# Fitting a minibinder to a Stenotrophomonas immunity protein

A surface that mixes aromatic rings, glycines and charged groups poses an awkward chemical problem: a binder has to cover the greasy parts without leaving polar atoms cut off from both water and a partner. Here that surface belonged to the Immunity protein 40 domain-containing protein from Stenotrophomonas, and the binder was a 76-residue minibinder. All structures and binding outcomes below were computed, not measured.

Target sequence, possibly one domain of the protein: MNVVQYVWSEQIDSMLREGEFLEMLGVRNWALDRVGALDAVERLSCERIAVAGGDVYKRENGRLETTYDNWYCNRNDGEQMSEYIERSVDIARNYISKYPGSDSIVFFSLVPVAQ

Starting binder: MIINYGDAMAVILKEDGEATVFLAHPDSELLKKHPKEYDSARKQIAEYADQPGKSEEEIRSFAEEKVKEFYKKLNQ

Predicted complex (target, then binder):
């Protein structure tokens, strides 16, 4: 049986896979540098996909290591999906932009939520 | 699907018989103090979620239990 293996979906994976896959850490997701992560957040927003949160990694001695820093943005009770998309994208953009560290050292994974 | 429980969040996405689980934790200082315990919980959840035939509800319940165990150990 031939089954196509995606992390999220064909659409979402296509927006994230330019990053570094986190398999060595046991995480089935990609980490993007700050510029790439901000671009991915905007691409997800354009496709009406919310960003429920993400995790921060740093490159040390050629390897990505978890910082255990993260953010999250849960959908509020009664919040419309369009409202949640905008709010979650804004929070993600703000967090990634303000996170301290060199653009060549800090990396971000994203948690998309599609409908 | 997003699971939010206390100071932890696990994301479960099951497609083609595989699942990915993340533990997002608002209190990252706690995670930094107990990285081995956190990583152990995350890996156990991921291994459970990779089993064929597990439903989203079973994976969520298992993840919630492991998150509770993690916090219980930290209060000792």
């Amino acid at each position: 049986m031939n089954v196509v293996q995606y992390v999220w979906s064909e659409q979402i994976d296509s927006m994230l896979r330019e990053g570094e896959f986190l398999e060595m850490l046991g995480v089935r997701n990609w980490a993007l540098d700050r510029v790439g992560a901000l671009d991915a957040v905007e691409r997800l927003s354009c496709e009406r996909i919310a960003v429920a949160g993400g995790d921060v990694y740093k490159r040390e001695n050629g390897r990505l290591e978890t910082t255990y820093d993260n953010w999250y943005c849960n959908r509020n009770d009664g919040e419309q999906m369009s409202e949640y998309i905008e709010r979650s994208v804004d929070i993600a953009r703000n967090y990634i932009s303000k996170y301290p560290g060199s653009d060549s050292i800090v990396f971000f994974s994203l948690v998309p939520v599609a409908q | 699907m997003i699971i939010n429980y206390g100071d932890a969040m696990a994301v479960i996405l099951k497609e083609d018989g595989e699942a990915t689980v993340f533990l997002a934790h608002p209190d990252s200082e706690l995670l930094k103090k107990h990285p081995k315990e956190y990583d152990s919980a995350r890996k156990q959840i991921a291994e459970y979620a990779d089993q064929p035939g597990k439903s989203e509800e079973e994976i969520r319940s298992f993840a919630e239990e492991k998150v509770k165990e993690f916090y219980k150990k930290l209060n000792q």

The starting design could not be placed on the target with confidence. Each trial made substitutions in the running best, and these were carried forward only if predicted binding improved.

## The binder's strands and second helix

Trial 1 changed I to V at position 12, L to H at 13, E to G at 15 and E to K at 18, in the binder's second and third strands. Against the running best, its predicted binding was judged worse. Neither design had a dependable placement, so contacts could not explain the loss.

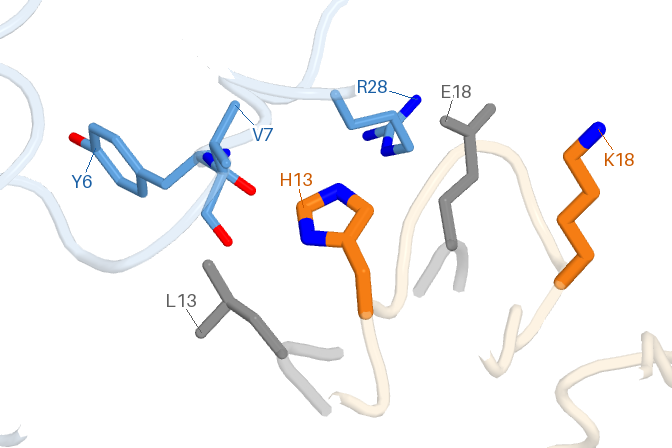
L to H at position 13 and E to K at 18 near target Y6, V7 and R28, with the old binder laid onto the new pose, old side chains gray, new ones orange and target residues blue. The close-ups each come from a single predicted structure, whose polar contacts are dashed; some don't hold up in repeat predictions, and the text doesn't count them.

Trial 2, R to N at position 42 in the second helix, seemed to hurt predicted binding. A long, positive side chain became a short, neutral amide, but with the pose still uncertain, no particular interaction could be blamed.

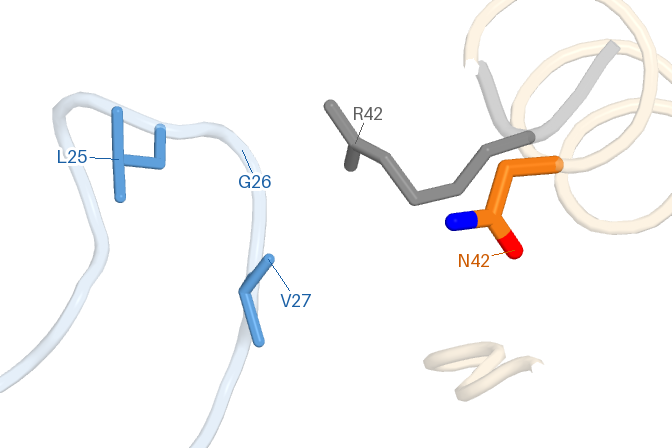
R to N at position 42, with target L25, G26 and V27.

Carrying A to W at position 24 in the third strand and P to K at 35 in the second helix, the trial 3 design was predicted to bind more strongly than the running best. Both substitutions were kept, and a defined pose emerged. Binder W24 lay across target A52, G53, G54, D55, N70, Y72 and V111, with a hydrogen bond to D55, while binder K35 rested against target Y68.

Glycines leave room for a broad ring to approach the backbone, and replacing proline can relieve strain in a helix. Either effect could have contributed, since the substitutions arrived together.

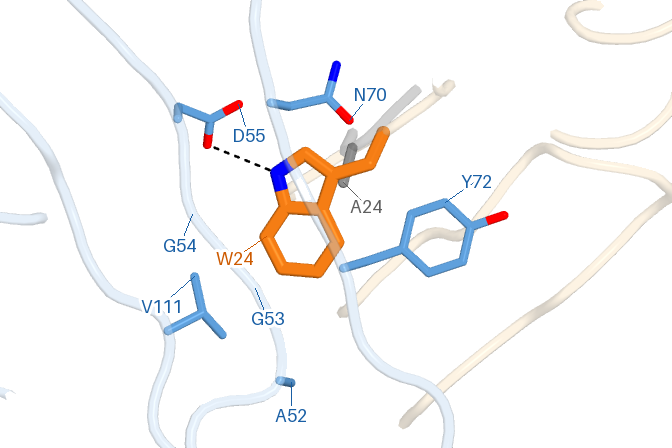
A to W at position 24, with target A52, G53, G54, D55, N70, Y72 and V111.

## The target's strands and flanking loops

In trial 4, W to Y at position 24 was predicted to disfavor binding, and the pose became uncertain. Tyrosine is also aromatic and can donate a hydrogen bond, but its different shape may have kept it from both covering this patch and reaching target D55.

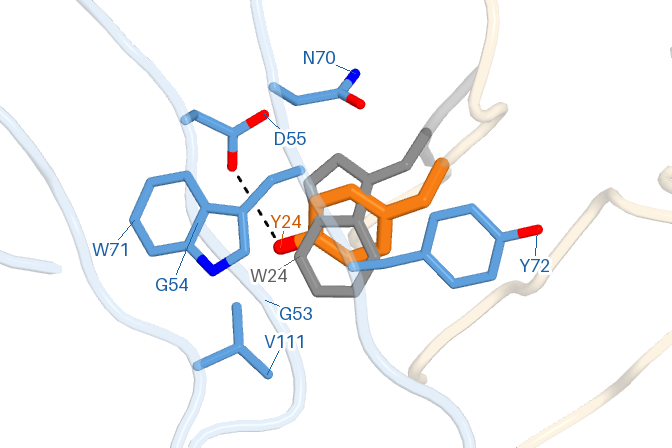
W to Y at position 24, with target G53, G54, D55, N70, W71, Y72 and V111.

Trial 5 changed D to M at position 7, in a loop, and F to K at 22, in the third strand. Modelled binding was far worse than that of the running best, with no reliable placement. Binder D7 had made a backbone hydrogen bond to target Y72, and binder F22 had nestled against target W8, N29 and V111. Putting a charge in that largely hydrophobic spot was a plausible cause, though it was not tested alone.

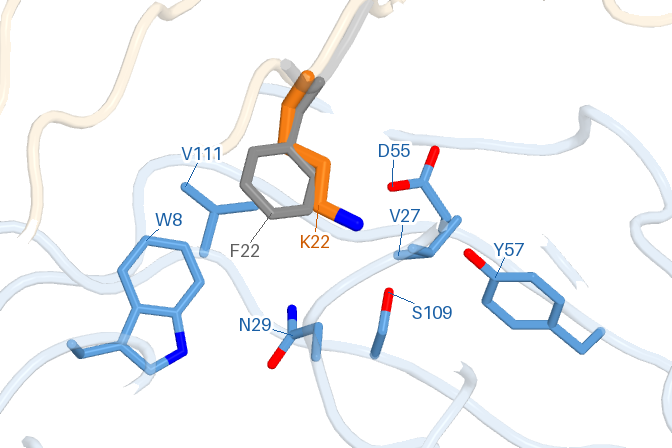
F to K at position 22, with target residues including W8, N29, D55 and V111.

The trial 6 change, R to D at position 42, seemed to hurt predicted binding severely. Binder R42 had only grazed target L25, G26 and V27, yet the defined pose vanished. Asparagine had also fared poorly here, suggesting that length or positive charge mattered, although such light contact did not explain so large a loss.

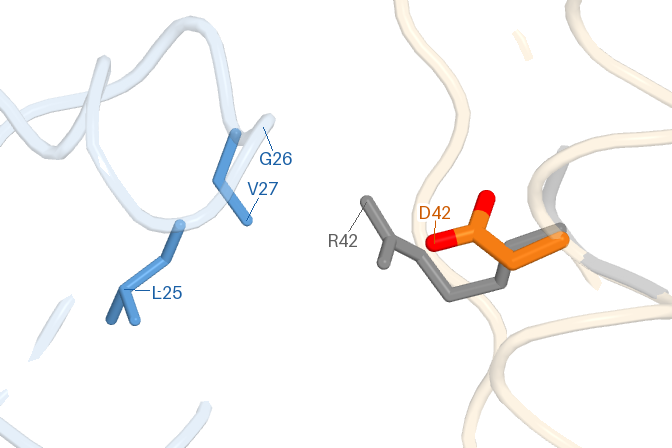
R to D at position 42, with the variant laid onto the earlier pose beside target L25, G26 and V27.

Trial 7 paired W to Y at position 24 with P to S at 26, in a loop. Its computed binding was judged worse than the running best's, and its placement was unclear. Binder P26 had made only glancing contact with target Y72, and the more flexible serine did not rescue the tyrosine substitution.

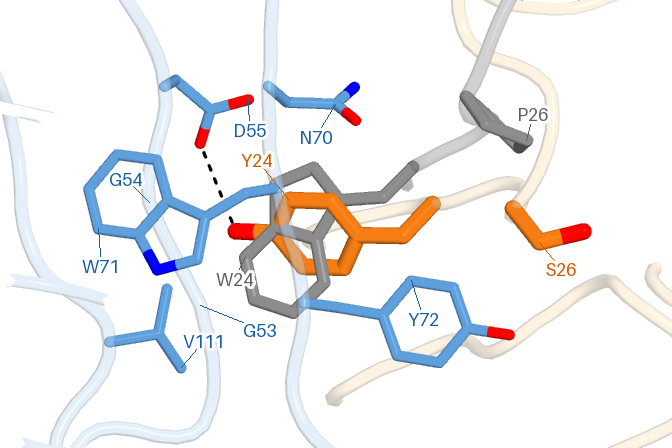
W to Y at position 24 and P to S at 26, with target residues including D55, N70 and Y72.

Trial 8, F to M at position 22, appeared to weaken predicted binding and left the pose unresolved. Methionine preserved hydrophobicity, so the packing against target W8, N29 and V111 probably also depended on phenylalanine's flat, rigid shape.

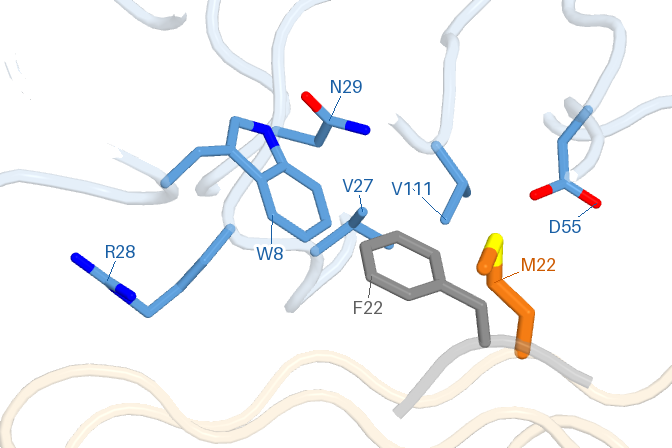
F to M at position 22, with target W8, V27, R28, N29, D55 and V111.

With D to A at position 16, F to W at 22, L to V at 23 and R to D at 42, the trial 9 design was expected to bind far more weakly than the running best. It had no trustworthy pose. Binder D16, in a loop, had leaned on target Q5, whereas binder L23 in the third strand had no consistent partner. Aspartate at 42 had been very damaging alone, so little could be concluded about the other substitutions.

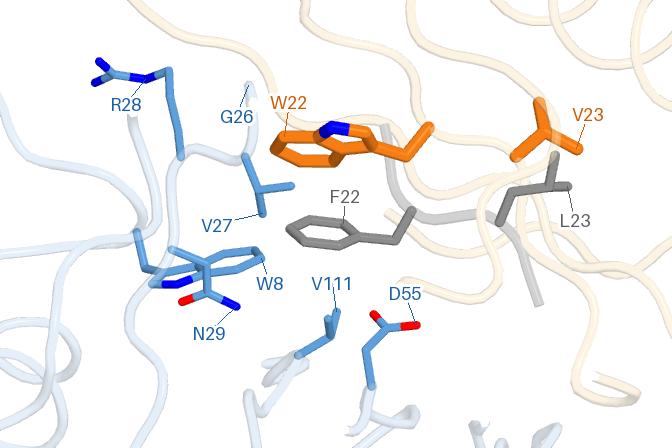
F to W at position 22 and L to V at 23, with the variant laid onto the earlier pose near target W8, N29 and V111.

## Around the target's aromatic side chains

In trial 10, K to L at position 35 disfavored binding in the prediction, and the placement became doubtful. Binder K35 had lain against target Y68. Lysine can run its carbon chain along a ring while its charged tip stays in water, which branched leucine may have been unable to mimic.

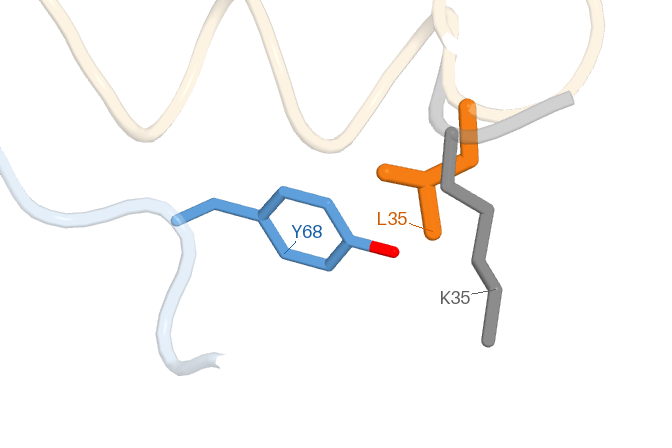
K to L at position 35, with target Y68.

After trial 11 changed E to Y at position 15 in the second strand, modelled binding was better than that of the running best, and the substitution was kept. The glutamate had merely brushed target Y6, V7 and W8, whereas the tyrosine settled against V7 and W8. A ring probably offered these nonpolar side chains a better surface than a carboxylate had.

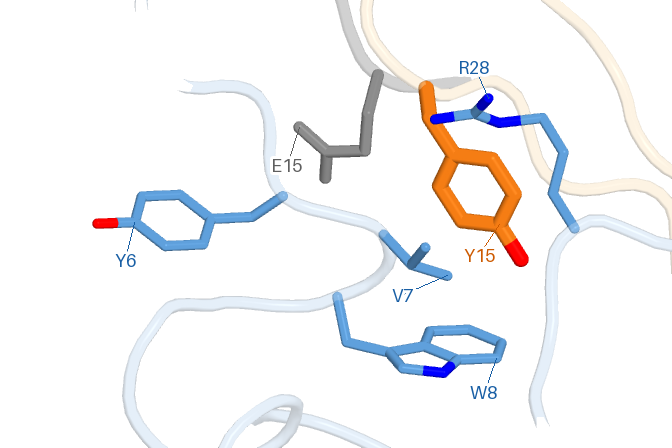
E to Y at position 15, with target Y6, V7, W8 and R28.

The trial 12 change, M to R at position 9 in the same strand, seemed to hurt predicted binding. Arginine retained the packing against target Y72 and N74 and even added a hydrogen bond to N74. That bond may not have repaid the cost of drawing a charged group partly out of water.

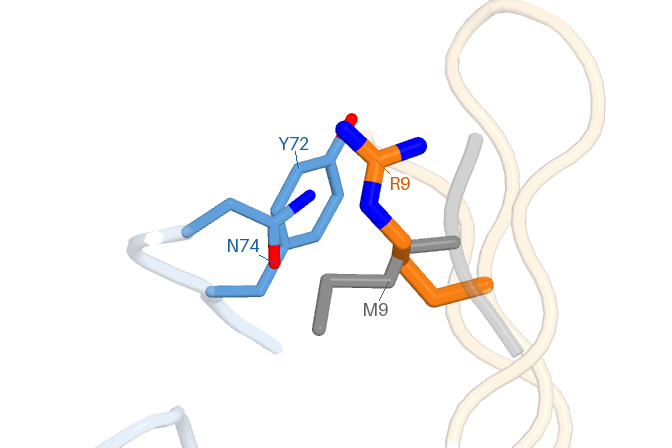
M to R at position 9, with target Y72 and N74.

Trial 13 combined M to Y at position 9, L to M at 31, K to R at 32 and Y to L at 38. Against the running best, its predicted binding was judged far worse, and the pose was lost. Binder L31 and K32 in the first helix and Y38 in the second had all touched target Y68. This cluster and the residue facing target Y72 and N74 changed at once, leaving the cause ambiguous.

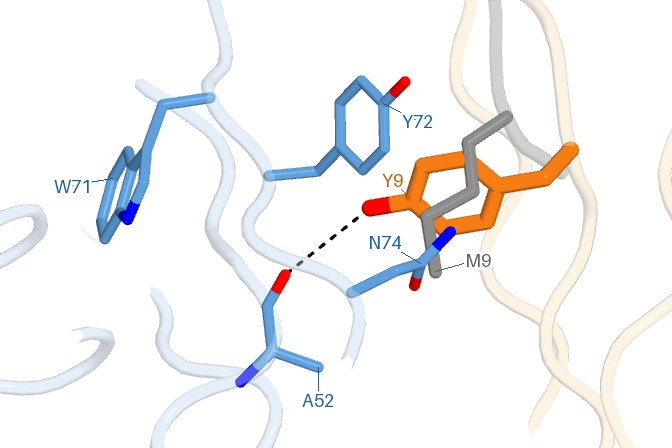
M to Y at position 9, with target A52, W71, Y72 and N74.

Trial 14, Y to L at position 38 alone, seemed to damage predicted binding greatly, again without a credible placement. This substitution could thus have accounted for the previous loss. Leucine presumably lacked the reach or aromatic face needed against target Y68.

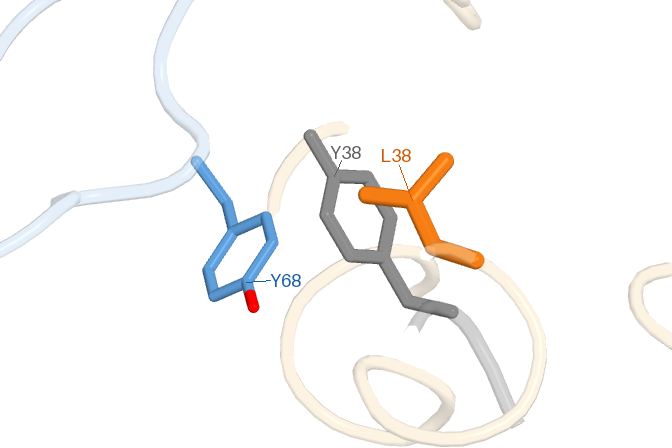
Y to L at position 38, with target Y68.

## Across the binder's sheet

Carrying D to E at position 7, L to F at 13, W to A at 24 and K to L at 54, the trial 15 design was predicted to bind far more strongly than the running best. All four substitutions were kept. Binder E7 preserved the backbone hydrogen bond to target Y72, F13 replaced leucine against target W8, and loop position 54 still had no steady partner. Binder A24 touched only target N70 and Y72, giving up tryptophan's wider coverage and its bond to D55.

Elsewhere, binder V11 gained contact with target V111, binder T20 met target W8, and binder E18 formed a backbone hydrogen bond to target R28. Binder M9, Y15 and K32 stopped packing against target N74, V7 and Y68, respectively. Removing the bulky tryptophan may have let the sheet settle differently, but no single substitution could be credited. The start had also carried A24, so its value probably depended on the surrounding residues.

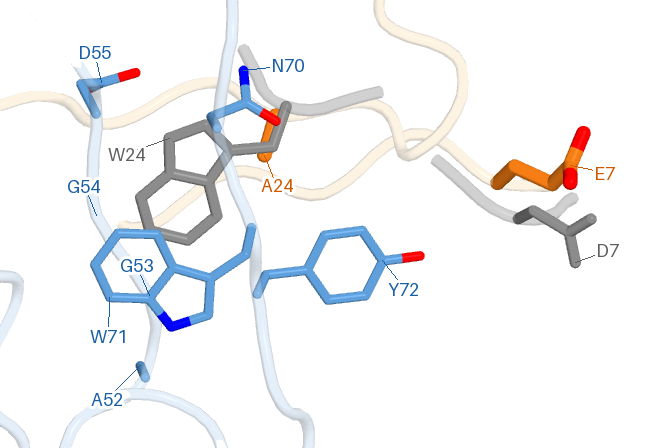
W to A at position 24 and D to E at 7, with target residues including G53, D55, N70 and Y72.

In trial 16, F to L at position 13 with A to G at 24 was predicted to disfavor binding. Binder L13 still met target W8, but G24 scarcely reached target N70 and Y72, and binder F22 traded contact with target G53 for N70. A lost ring, a lost methyl group or a more flexible strand could each have contributed.

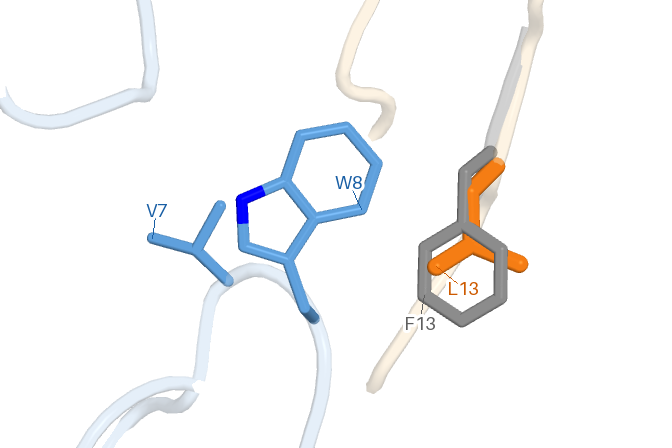
F to L at position 13, with target V7 and W8.

## The interface as a whole

The overall best was the trial 15 design, predicted to bind far better than the start and placed with confidence. Its net substitutions were D to E at position 7, L to F at 13, E to Y at 15, P to K at 35 and K to L at 54.

Final binder: MIINYGEAMAVIFKYDGEATVFLAHPDSELLKKHKKEYDSARKQIAEYADQPGLSEEEIRSFAEEKVKEFYKKLNQ

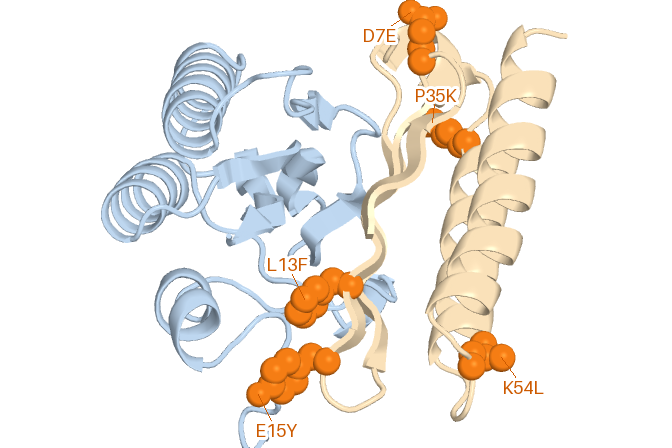
The whole final complex, with the target pale blue, the binder pale orange and side chains that differ from the start as orange spheres.

The predictions favored a largely nonpolar sheet face. Binder F13 and Y15 set rings against target W8 and Y6, while binder M9 and V11 covered target Y72 and V111. Binder F22 lay over target G53, G54, D55, Y72 and V111, much of the patch once held by W24, with a small alanine beside it at 24.

They also favored surrounding target Y68 with binder L31, K35, Y38 and D39, with single substitutions supporting the lysine and tyrosine. Polar partners completed the interface: binder E18 and K32 formed salt bridges with target R28 and D69, and binder T20 and S28 hydrogen-bonded to the same two residues. Further hydrogen bonds joined binder N4 to target N74 and binder R42 to the backbone of target G26, while binder E7 and H25 made backbone hydrogen bonds with target Y72 and N70.

In the designs tested, the predictions argued against replacing the rings at 22 and 38 with nonaromatic chains, shortening R42 to asparagine or aspartate, and placing arginine at 9, tyrosine at 24 or leucine at 35.